# Nanobody design against an AlpA family phage regulatory protein

This site on an AlpA family phage regulatory protein from Enterobacterales mixes aromatic and aliphatic side chains with charged ones, spread over helices and loops. A binder has to cover the nonpolar surface without stranding a charge or a backbone polar group away from water. All structures and binding effects here are computed, and only experiments could confirm them.

Target sequence: MRYIDREITTAEELMKKLRFASRSSFDEFCTDEKVNFPKFIRIGIRRKGWFVDEVESWFKERDEARYQ

Starting nanobody: QVQLQESGGGTVQPGGSLKLSCSAAPEIYRRIYSMGWFRQAPGQEREFVAGIILEIDFTYYADSVKGRFTISRDNAMNAVYLQMNSVKAEDTAVYYCAATRSSFAGLLEEDVDYWGQGTQVTVSS

The two are predicted to dock like this:
């Protein structure tokens, strides 16, 4: 899959899906080694993005872990 | 039937410490994804204080309490704790234990499935 075809999401969208009310808590979550959340890519000088397929894989891994 | 039971509230001097406890019935604790603490001072809206995602032991805090409060848990006791250090007058509030069965990462008030009765913390000279 080409990078230009991969869907990208934003911090604002992820905060809503992950139910974080504050940006600081979301930022800490994203950088916590135990959480192992996908790393962002820089899409502007101060703009972060995440590949949706990587975020989906992270959710899938957590869903599968519930059964172990 | 009490699902969440808070304890540890009381009066403390500014700069002092206090530890709050919240225990859950075993059948509830096994179903809970996240637990945390909210607080409400007179005339104010209830606000988030601290949360823990139990599966991965991830803790996070409101900016107003970072560095002063620590949330922790004890699976053997089906409990979470809030260690309050360097308390200030603005920490005076009723503190509520909260828990959700929802598989979200964070803990929003609207997602809370179980609330404790509240325990009063008063910071006074």
């Amino acid at each position: 899959m080409r990078y230009i075809d991969r869907e990208i999401t934003t911090a604002e969208e992820l905060m809503k899906k992950l139910r974080f009310a504050s940006r600081s808590s979301f930022d800490e979550f994203c950088t916590d080694e135990k959480v192992n959340f996908p790393k962002f890519i820089r899409i502007g000088i101060r703009r972060k993005g995440w590949f949706v397929d990587e975020v989906e894989s992270w959710f899938k891994e957590r869903d599968e872990a519930r059964y172990q | 039937q009490v699902q969440l039971q808070e304890s540890g509230g009381g009066t403390v001097q500014p700069g002092g410490s206090l530890k709050l406890s919240c225990s859950a019935a075993p059948e509830i604790y096994r179903r809970i994804y996240s637990m945390g603490w909210f607080r409400q001072a007179p005339g104010q809206e209830r606000e988030f204080v601290a949360g823990i995602i139990l599966e991965i032991d991830f803790t996070y805090y409101a900016d107003s309490v970072k560095g002063r409060f620590t949330i922790s848990r004890d699976n053997a006791m089906n409990a979470v704790y809030l260690q309050m250090n360097s308390v200030k007058a603005e920490d005076t509030a009723v503190y509520y234990c909260a828990a959700t069965r929802s598989s979200f990462a964070g803990l929003l008030e609207e997602d809370v499935d179980y609330w404790g009765q509240g325990t009063q913390v008063t910071v006074s000279s």

Numbering runs sequentially along each chain, not by an antibody scheme. The nanobody's CDR2 lies against target Phe20, Phe29 and Val35, its CDR3 covers target Leu18 to Ala21, and its framework reaches target Ser24 and Glu28. Each variant is made from the running best and compared with it. Mutated residues always belong to the binder.

## 1. Positions 103 and 108

Two CDR3 mutations put leucine in place of Ser103, which has no steady contact, and tyrosine in place of Leu108, which rests on target Arg19 and Ala21. Predicted binding is stronger, and both are carried forward.

Leu103 reaches target Phe59 and Asp63, Tyr108 lies against target Arg19, and binder Leu107 gains a backbone hydrogen bond with that arginine. Added burial and backbone pairing probably help, though neither mutation can be credited alone.

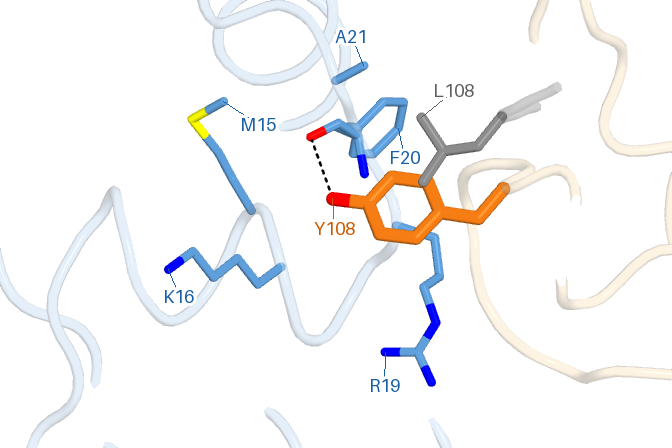
Tyrosine in place of Leu108 near target Arg19 and Ala21, with the old side chain gray, the new one orange and target residues blue. Each close-up shows one of several predicted models, with close polar atoms joined by dashes; the text follows the consensus of the predictions, so the two can differ.

## 2. Positions 55, 104 and 108

This variant has glutamine in place of Glu55, a CDR2 salt-bridge partner of target Arg62, with glycine in place of Phe104 and alanine in place of Tyr108, both of which touch target Arg19. Predicted affinity decreases sharply.

No reliable bound arrangement emerges. Losing a charge and two rings at once plausibly removes too much support.

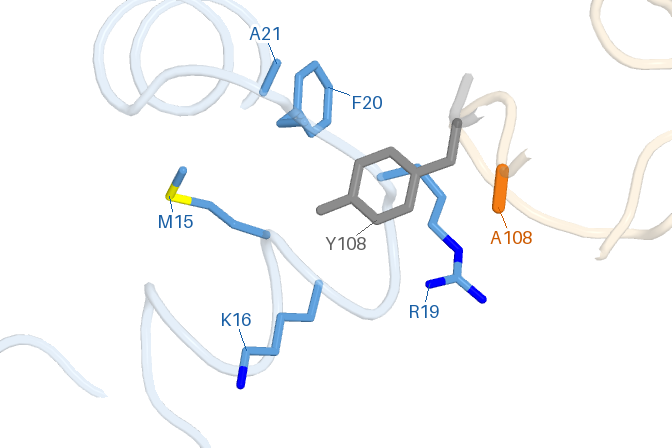
Alanine in place of Tyr108, with target Arg19, Phe20 and Ala21.

## 3. Positions 107, 108 and 111

The mutations are tyrosine in place of Leu107, asparagine in place of Tyr108 and threonine in place of Asp111. The old residues engage target Arg19 through a backbone hydrogen bond, packing and a salt bridge, respectively. The variant is expected to be a much weaker binder.

Its placement is uncertain, perhaps because the arginine loses both aromatic cover and a countercharge.

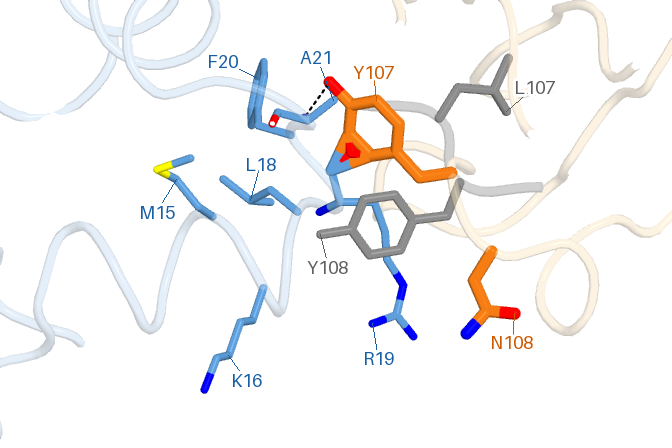
Tyrosine in place of Leu107 and asparagine in place of Tyr108, near target Leu18, Arg19 and Phe20.

## 4. Positions 103, 106 and 108

CDR3 takes tryptophan in place of Leu103, phenylalanine in place of Gly106 and phenylalanine in place of Tyr108. The originals respectively touch target Phe59 and Asp63, pair with the backbone of target Leu18, and lean on target Arg19. Predicted binding is greatly reduced.

The complex is poorly defined. Extra bulk may crowd a loop that must approach closely to pair backbones.

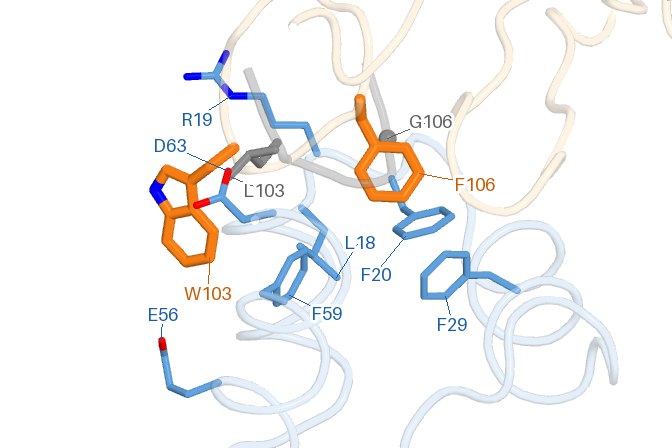
Phenylalanine in place of Gly106 and tryptophan in place of Leu103, with target Leu18, Phe20 and Phe59.

## 5. Positions 58 and 104

Here arginine stands in place of both Phe58 and Phe104. The first ring sits among target Phe20, Glu28, Phe29, Asp32 and Val35, and the second against target Arg19. The pair is expected to reduce affinity severely.

No dependable pose is found. Despite nearby acids, Arg58 would probably bury charge against nonpolar groups, while Arg104 could repel target Arg19.

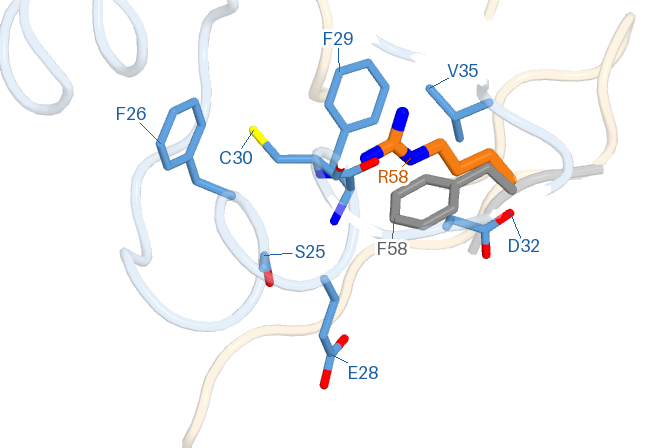
Arginine in place of Phe58, laid onto the earlier design's pose near target Glu28, Phe29, Asp32 and Val35.

## 6. Position 105

The sole mutation is proline in place of Ala105, which contacts target Leu18, Phe20 and Phe29 and shares a backbone hydrogen bond with that leucine. Predicted affinity increases greatly, and this becomes the running best.

Proline, lacking a backbone NH, gives up the hydrogen bond. It keeps the nonpolar contacts and adds target Phe59, which binder Phe104 now also touches. The ring probably fills this hydrophobic pocket better and may stiffen CDR3 in a suitable shape.

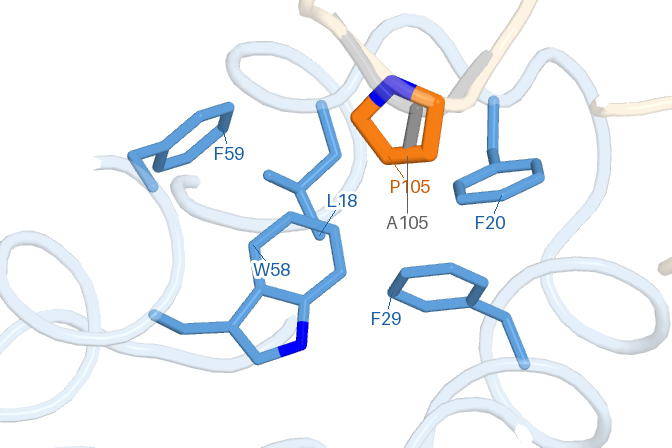
Proline in place of Ala105, among target Leu18, Phe20, Phe29 and Phe59.

## 7. Positions 33, 104 and 108

CDR1 receives phenylalanine in place of Tyr33, which touches and hydrogen-bonds to target Arg66. CDR3 receives valine in place of Phe104, a neighbor of target Arg19 and Phe59, and leucine in place of Tyr108, now spanning target Arg19 to Ala21. Predicted binding is weaker.

Phe33 shifts to target Arg62, Val104 loses target Phe59, and Leu108 loses target Phe20. Binder Glu110 gains a salt bridge to target Arg19, apparently too little to offset the lost contacts.

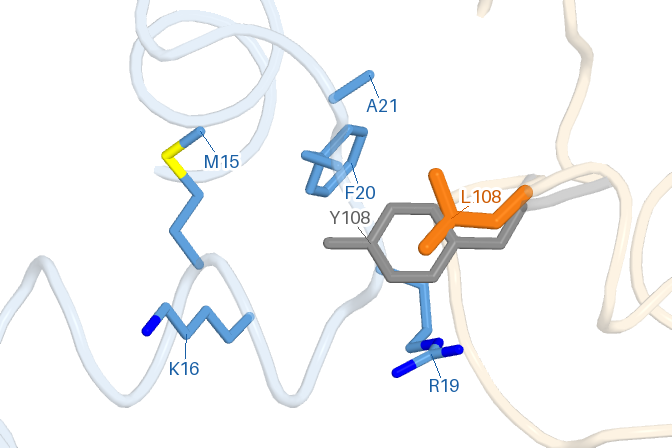
Leucine in place of Tyr108, beside target Arg19, Phe20 and Ala21.

## 8. Positions 53, 60 and 108

This variant carries tryptophan in place of Ile53, which touches target Phe29; threonine in place of Tyr60, which touches target Phe20 and Ser25; and tryptophan in place of Tyr108, over target Arg19 to Ala21. Predicted affinity decreases substantially.

Trp53 adds target Trp58, and Thr60 keeps the old partners. Trp108 trades target Phe20 and Ala21 for Lys16 and a hydrogen bond to the Arg19 backbone. Elsewhere, binder Asp57, Phe58 and Pro105 lose contacts with target Lys34, Val35 and Phe59, respectively, suggesting that the larger rings unseat the loops.

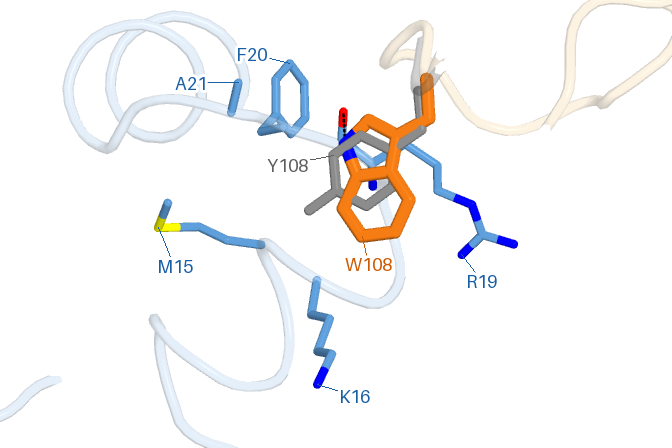
Tryptophan in place of Tyr108, with target Lys16, Arg19 and Phe20.

## 9. Positions 33, 103 and 107

The mutations are arginine in place of Tyr33, isoleucine in place of Leu103 and threonine in place of Leu107. Tyr33 meets target Arg66, Leu103 touches target Asp63 and hydrogen-bonds through its backbone to target Arg62, and Leu107 pairs with the target Arg19 backbone. A far weaker binder is expected.

Its position cannot be assigned reliably. Arg33 would face a like charge, and the β-branched replacements may distort CDR3.

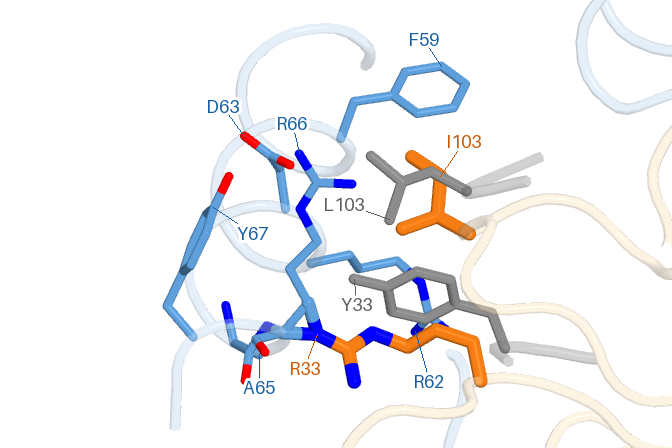
Arginine in place of Tyr33 and isoleucine in place of Leu103, near target Arg62, Asp63 and Arg66.

## 10. Positions 33, 53 and 55

This variant combines phenylalanine in place of Tyr33, valine in place of Ile53 and aspartate in place of Glu55. The old residues engage target Arg66, Phe29 and Arg62, respectively. Predicted binding is improved, and all three join the running best.

Phe33 stays against target Arg66 without the hydrogen bond, Val53 only grazes target Arg62, and Asp55 keeps the salt bridge. Binder Leu103 regains target Phe59. Shorter side chains may let the surfaces settle together, but the contacts do not clearly explain the gain.

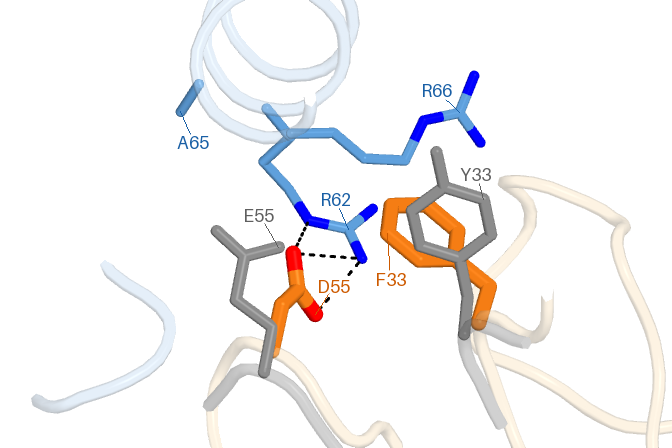
Phenylalanine in place of Tyr33 and aspartate in place of Glu55, with target Arg62 and Arg66.

## 11. Positions 56, 60 and 111

The binder takes threonine in place of Ile56, which touches target Val35; asparagine in place of Tyr60, beside target Phe20 and Ser25; and glutamate in place of Asp111, the partner of target Arg19. Predicted binding is much weaker.

Thr56 adds target Lys34 and Glu111 keeps the salt bridge, while Asn60 hydrogen-bonds to target Ser25 but leaves Phe20. Binder Lys66 and Leu107 lose hydrogen bonds, and Pro105 loses target Phe59. Polar replacements seem to loosen the wider interface.

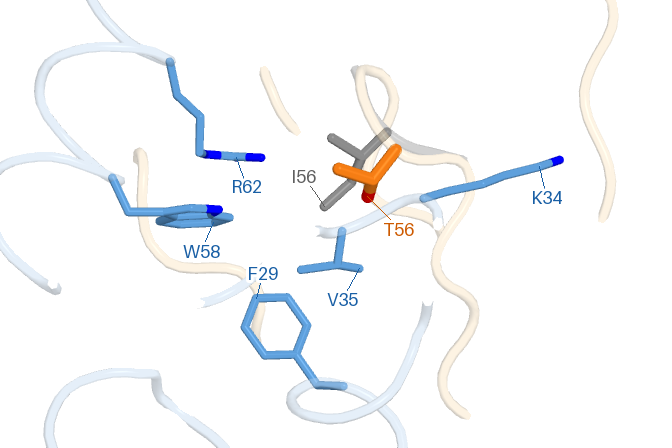
Threonine in place of Ile56, near target Lys34 and Val35.

## 12. Positions 60 and 105

Threonine in place of Tyr60, which covers target Phe20 and Ser25, accompanies leucine in place of Pro105, which sits among target Leu18, Phe20, Phe29 and Phe59. This is expected to reduce affinity markedly.

The binding mode is unresolved. Leucine may overfill the pocket or relax the loop, while threonine offers less nonpolar surface than tyrosine.

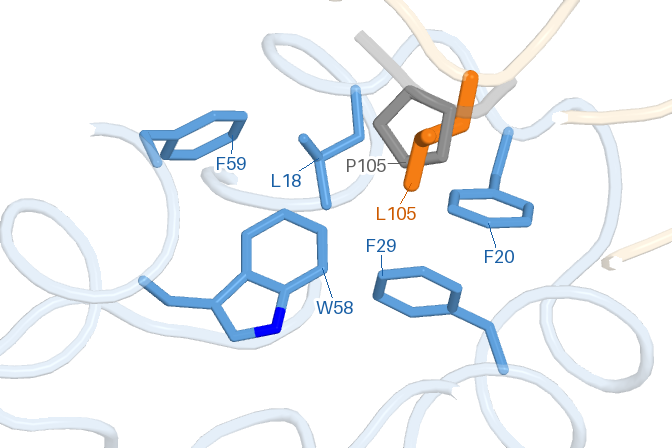
Leucine in place of Pro105, among target Leu18, Phe20, Phe29 and Phe59.

## 13. Position 106

The only mutation is valine in place of Gly106, whose backbone hydrogen-bonds with that of target Leu18. Predicted affinity decreases steeply.

The nanobody finds no well-defined seat. This position probably needs glycine's small size or backbone freedom, which would also fit the phenylalanine in variant 4.

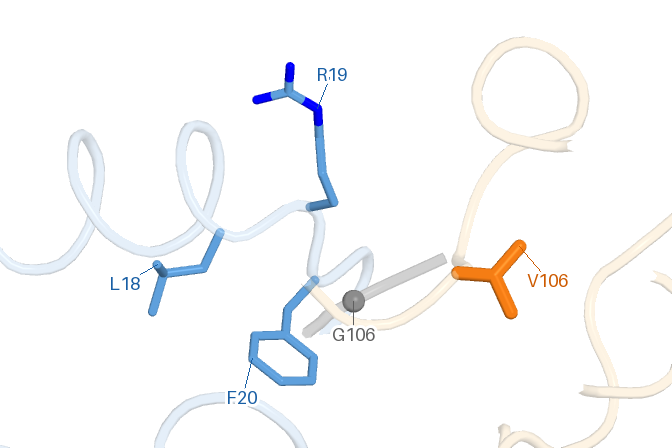
Valine in place of Gly106, laid onto the earlier design's pose beside target Leu18, Arg19 and Phe20.

## 14. Position 55

This variant has leucine in place of Asp55, the salt-bridge partner of target Arg62. Predicted binding is heavily reduced.

Leucine merely brushes target Arg62 and Arg66, and binder Leu103 loses both target Phe59 and its hydrogen bond to Arg62. The acid likely neutralizes that arginine and holds it in position for CDR3.

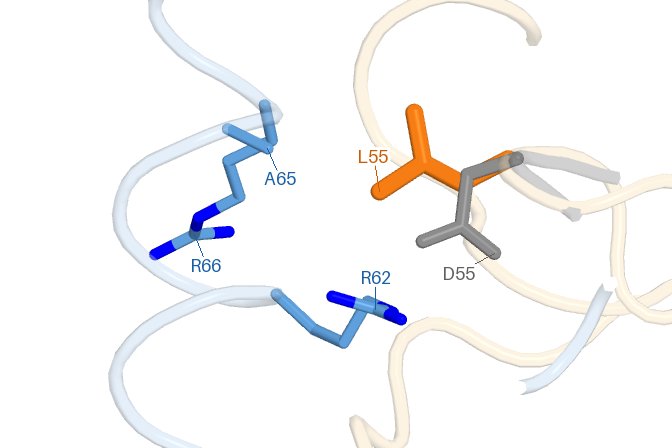
Leucine in place of Asp55, near target Arg62 and Arg66.

## 15. Positions 55, 60 and 101

The mutations are lysine in place of Asp55, opposite target Arg62; alanine in place of Tyr60, against target Phe20 and Ser25; and threonine in place of Arg101, in faint contact with target Arg66. The variant is expected to be a much weaker binder.

No trustworthy complex results. Charge reversal beside the target's arginines is a likely cause, though the other mutations may contribute.

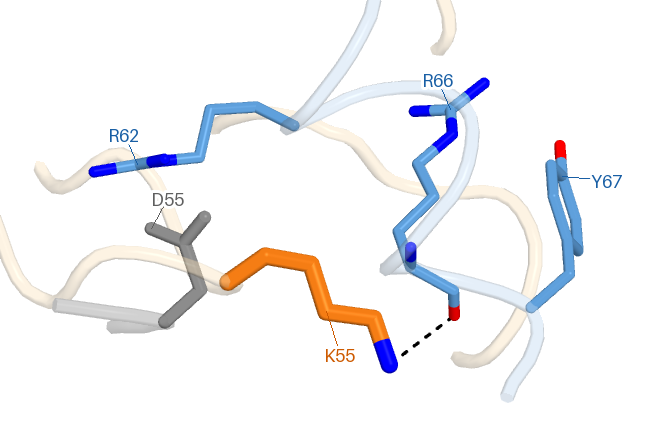
Lysine in place of Asp55, with target Arg62, Arg66 and Tyr67.

## 16. Positions 58 and 60

CDR2 takes isoleucine in place of Phe58 and valine in place of Tyr60, whose rings together cover target Phe20, Ser25, Phe29 and neighboring residues. Predicted binding is far weaker.

The bound orientation is uncertain. Both replacements are hydrophobic, so the reach and flat shape of the rings probably matter too.

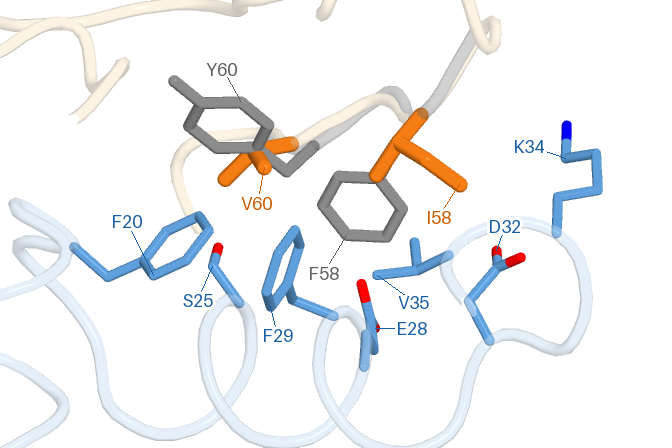
Isoleucine in place of Phe58 and valine in place of Tyr60, laid onto the earlier design's pose near target Phe20, Ser25 and Phe29.

## 17. Positions 56 and 60

Threonine in place of Ile56, next to target Val35, returns with asparagine in place of Tyr60, next to target Phe20 and Ser25. Unlike variant 11, this one retains binder Asp111. Predicted affinity decreases sharply.

Thr56 still touches target Val35, but Asn60 reaches only target Ser25, and binder Lys66 loses its hydrogen bond to target Ser24. The pair suffices for a large predicted loss, plausibly by uncovering target Phe20.

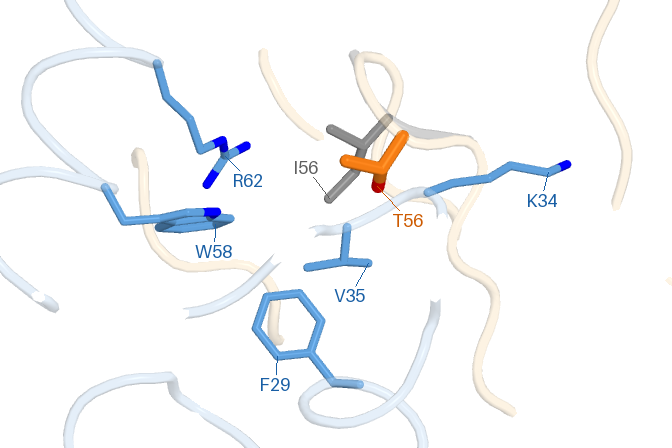
Threonine in place of Ile56, with target Phe29, Lys34 and Val35.

## 18. Position 103

The single mutation is proline in place of Leu103, which touches target Phe59 and Asp63 and hydrogen-bonds through its backbone to target Arg62. Predicted binding is essentially unchanged, and the running best keeps leucine.

Only the hydrogen bond remains. Either leucine's packing contributes little, or proline's rigidity compensates for its loss.

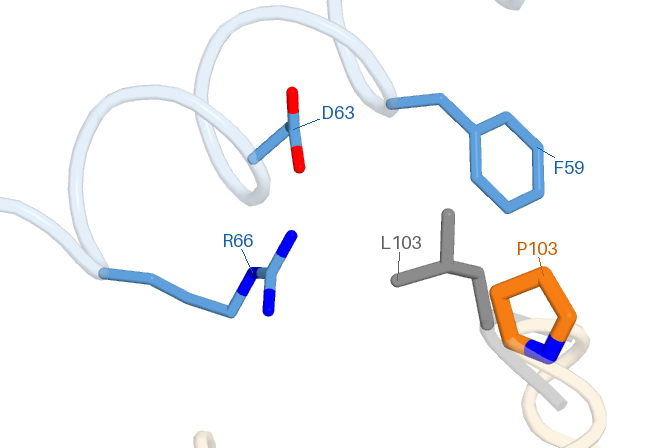
Proline in place of Leu103, near target Phe59, Asp63 and Arg66.

## 19. Positions 60 and 108

This variant has lysine in place of Tyr60, which lies on target Phe20 and Ser25, and phenylalanine in place of Tyr108, which covers target Arg19 to Ala21 and hydrogen-bonds to the Phe20 backbone. The combination is expected to reduce affinity greatly.

Lys60 scarcely reaches target Phe20, and Phe108 keeps the packing but not the hydrogen bond. Binder Lys66 and Leu107 also lose hydrogen bonds. The missing ring and the missing hydroxyl could each be responsible.

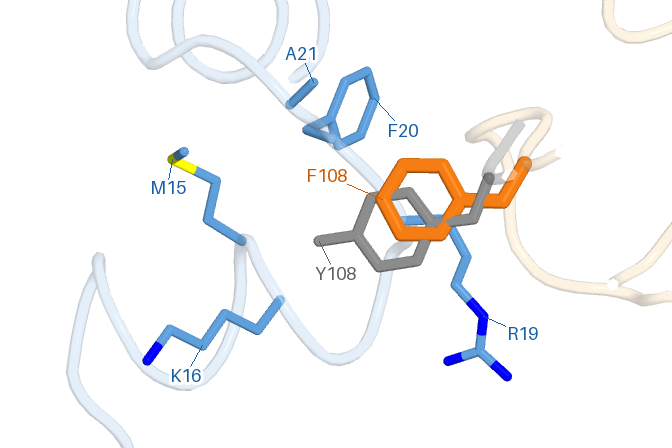
Phenylalanine in place of Tyr108, beside target Arg19, Phe20 and Ala21.

## The overall best design

Variant 10 is the overall best, with a confidently modelled interface and far stronger predicted binding than the start. It carries Phe33, Val53, Asp55, Leu103, Pro105 and Tyr108.

Final nanobody: QVQLQESGGGTVQPGGSLKLSCSAAPEIYRRIFSMGWFRQAPGQEREFVAGIVLDIDFTYYADSVKGRFTISRDNAMNAVYLQMNSVKAEDTAVYYCAATRSLFPGLYEEDVDYWGQGTQVTVSS

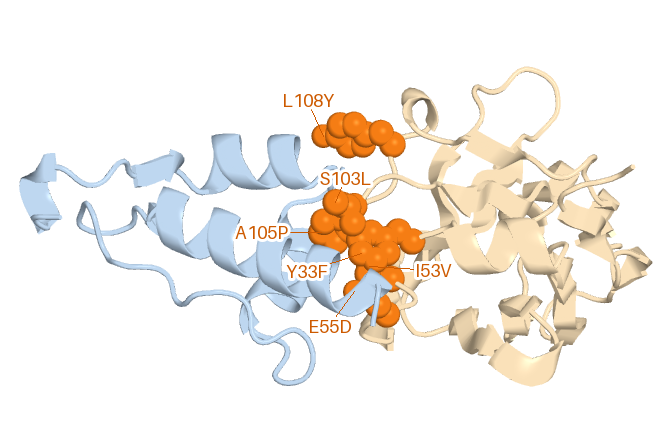
The whole final complex, with the target pale blue, the binder pale orange and side chains that differ from the start as orange spheres.

## What this target wants from a binder

The predictions favor compact nonpolar filling of the pocket formed by target Leu18, Phe20, Phe29 and Phe59, best supplied here by binder Pro105. Next to it, they favor glycine at binder position 106, where the backbone pairs with the target's. An acid at binder position 55 suits target Arg62, while position 103 accepts leucine or proline.

They also favor aromatic binder residues: Phe58 and Tyr60 over target Phe20 and its neighbors, and Phe104 and Tyr108 around target Arg19, with binder Asp111 as countercharge. These preferences are less certain because the positions changed only in combinations.

The mutations to avoid, according to the predictions, are those that add bulk at binder position 106, remove the acid at 55, trade the interface rings for small or charged side chains, or put positive charge opposite the target's arginines.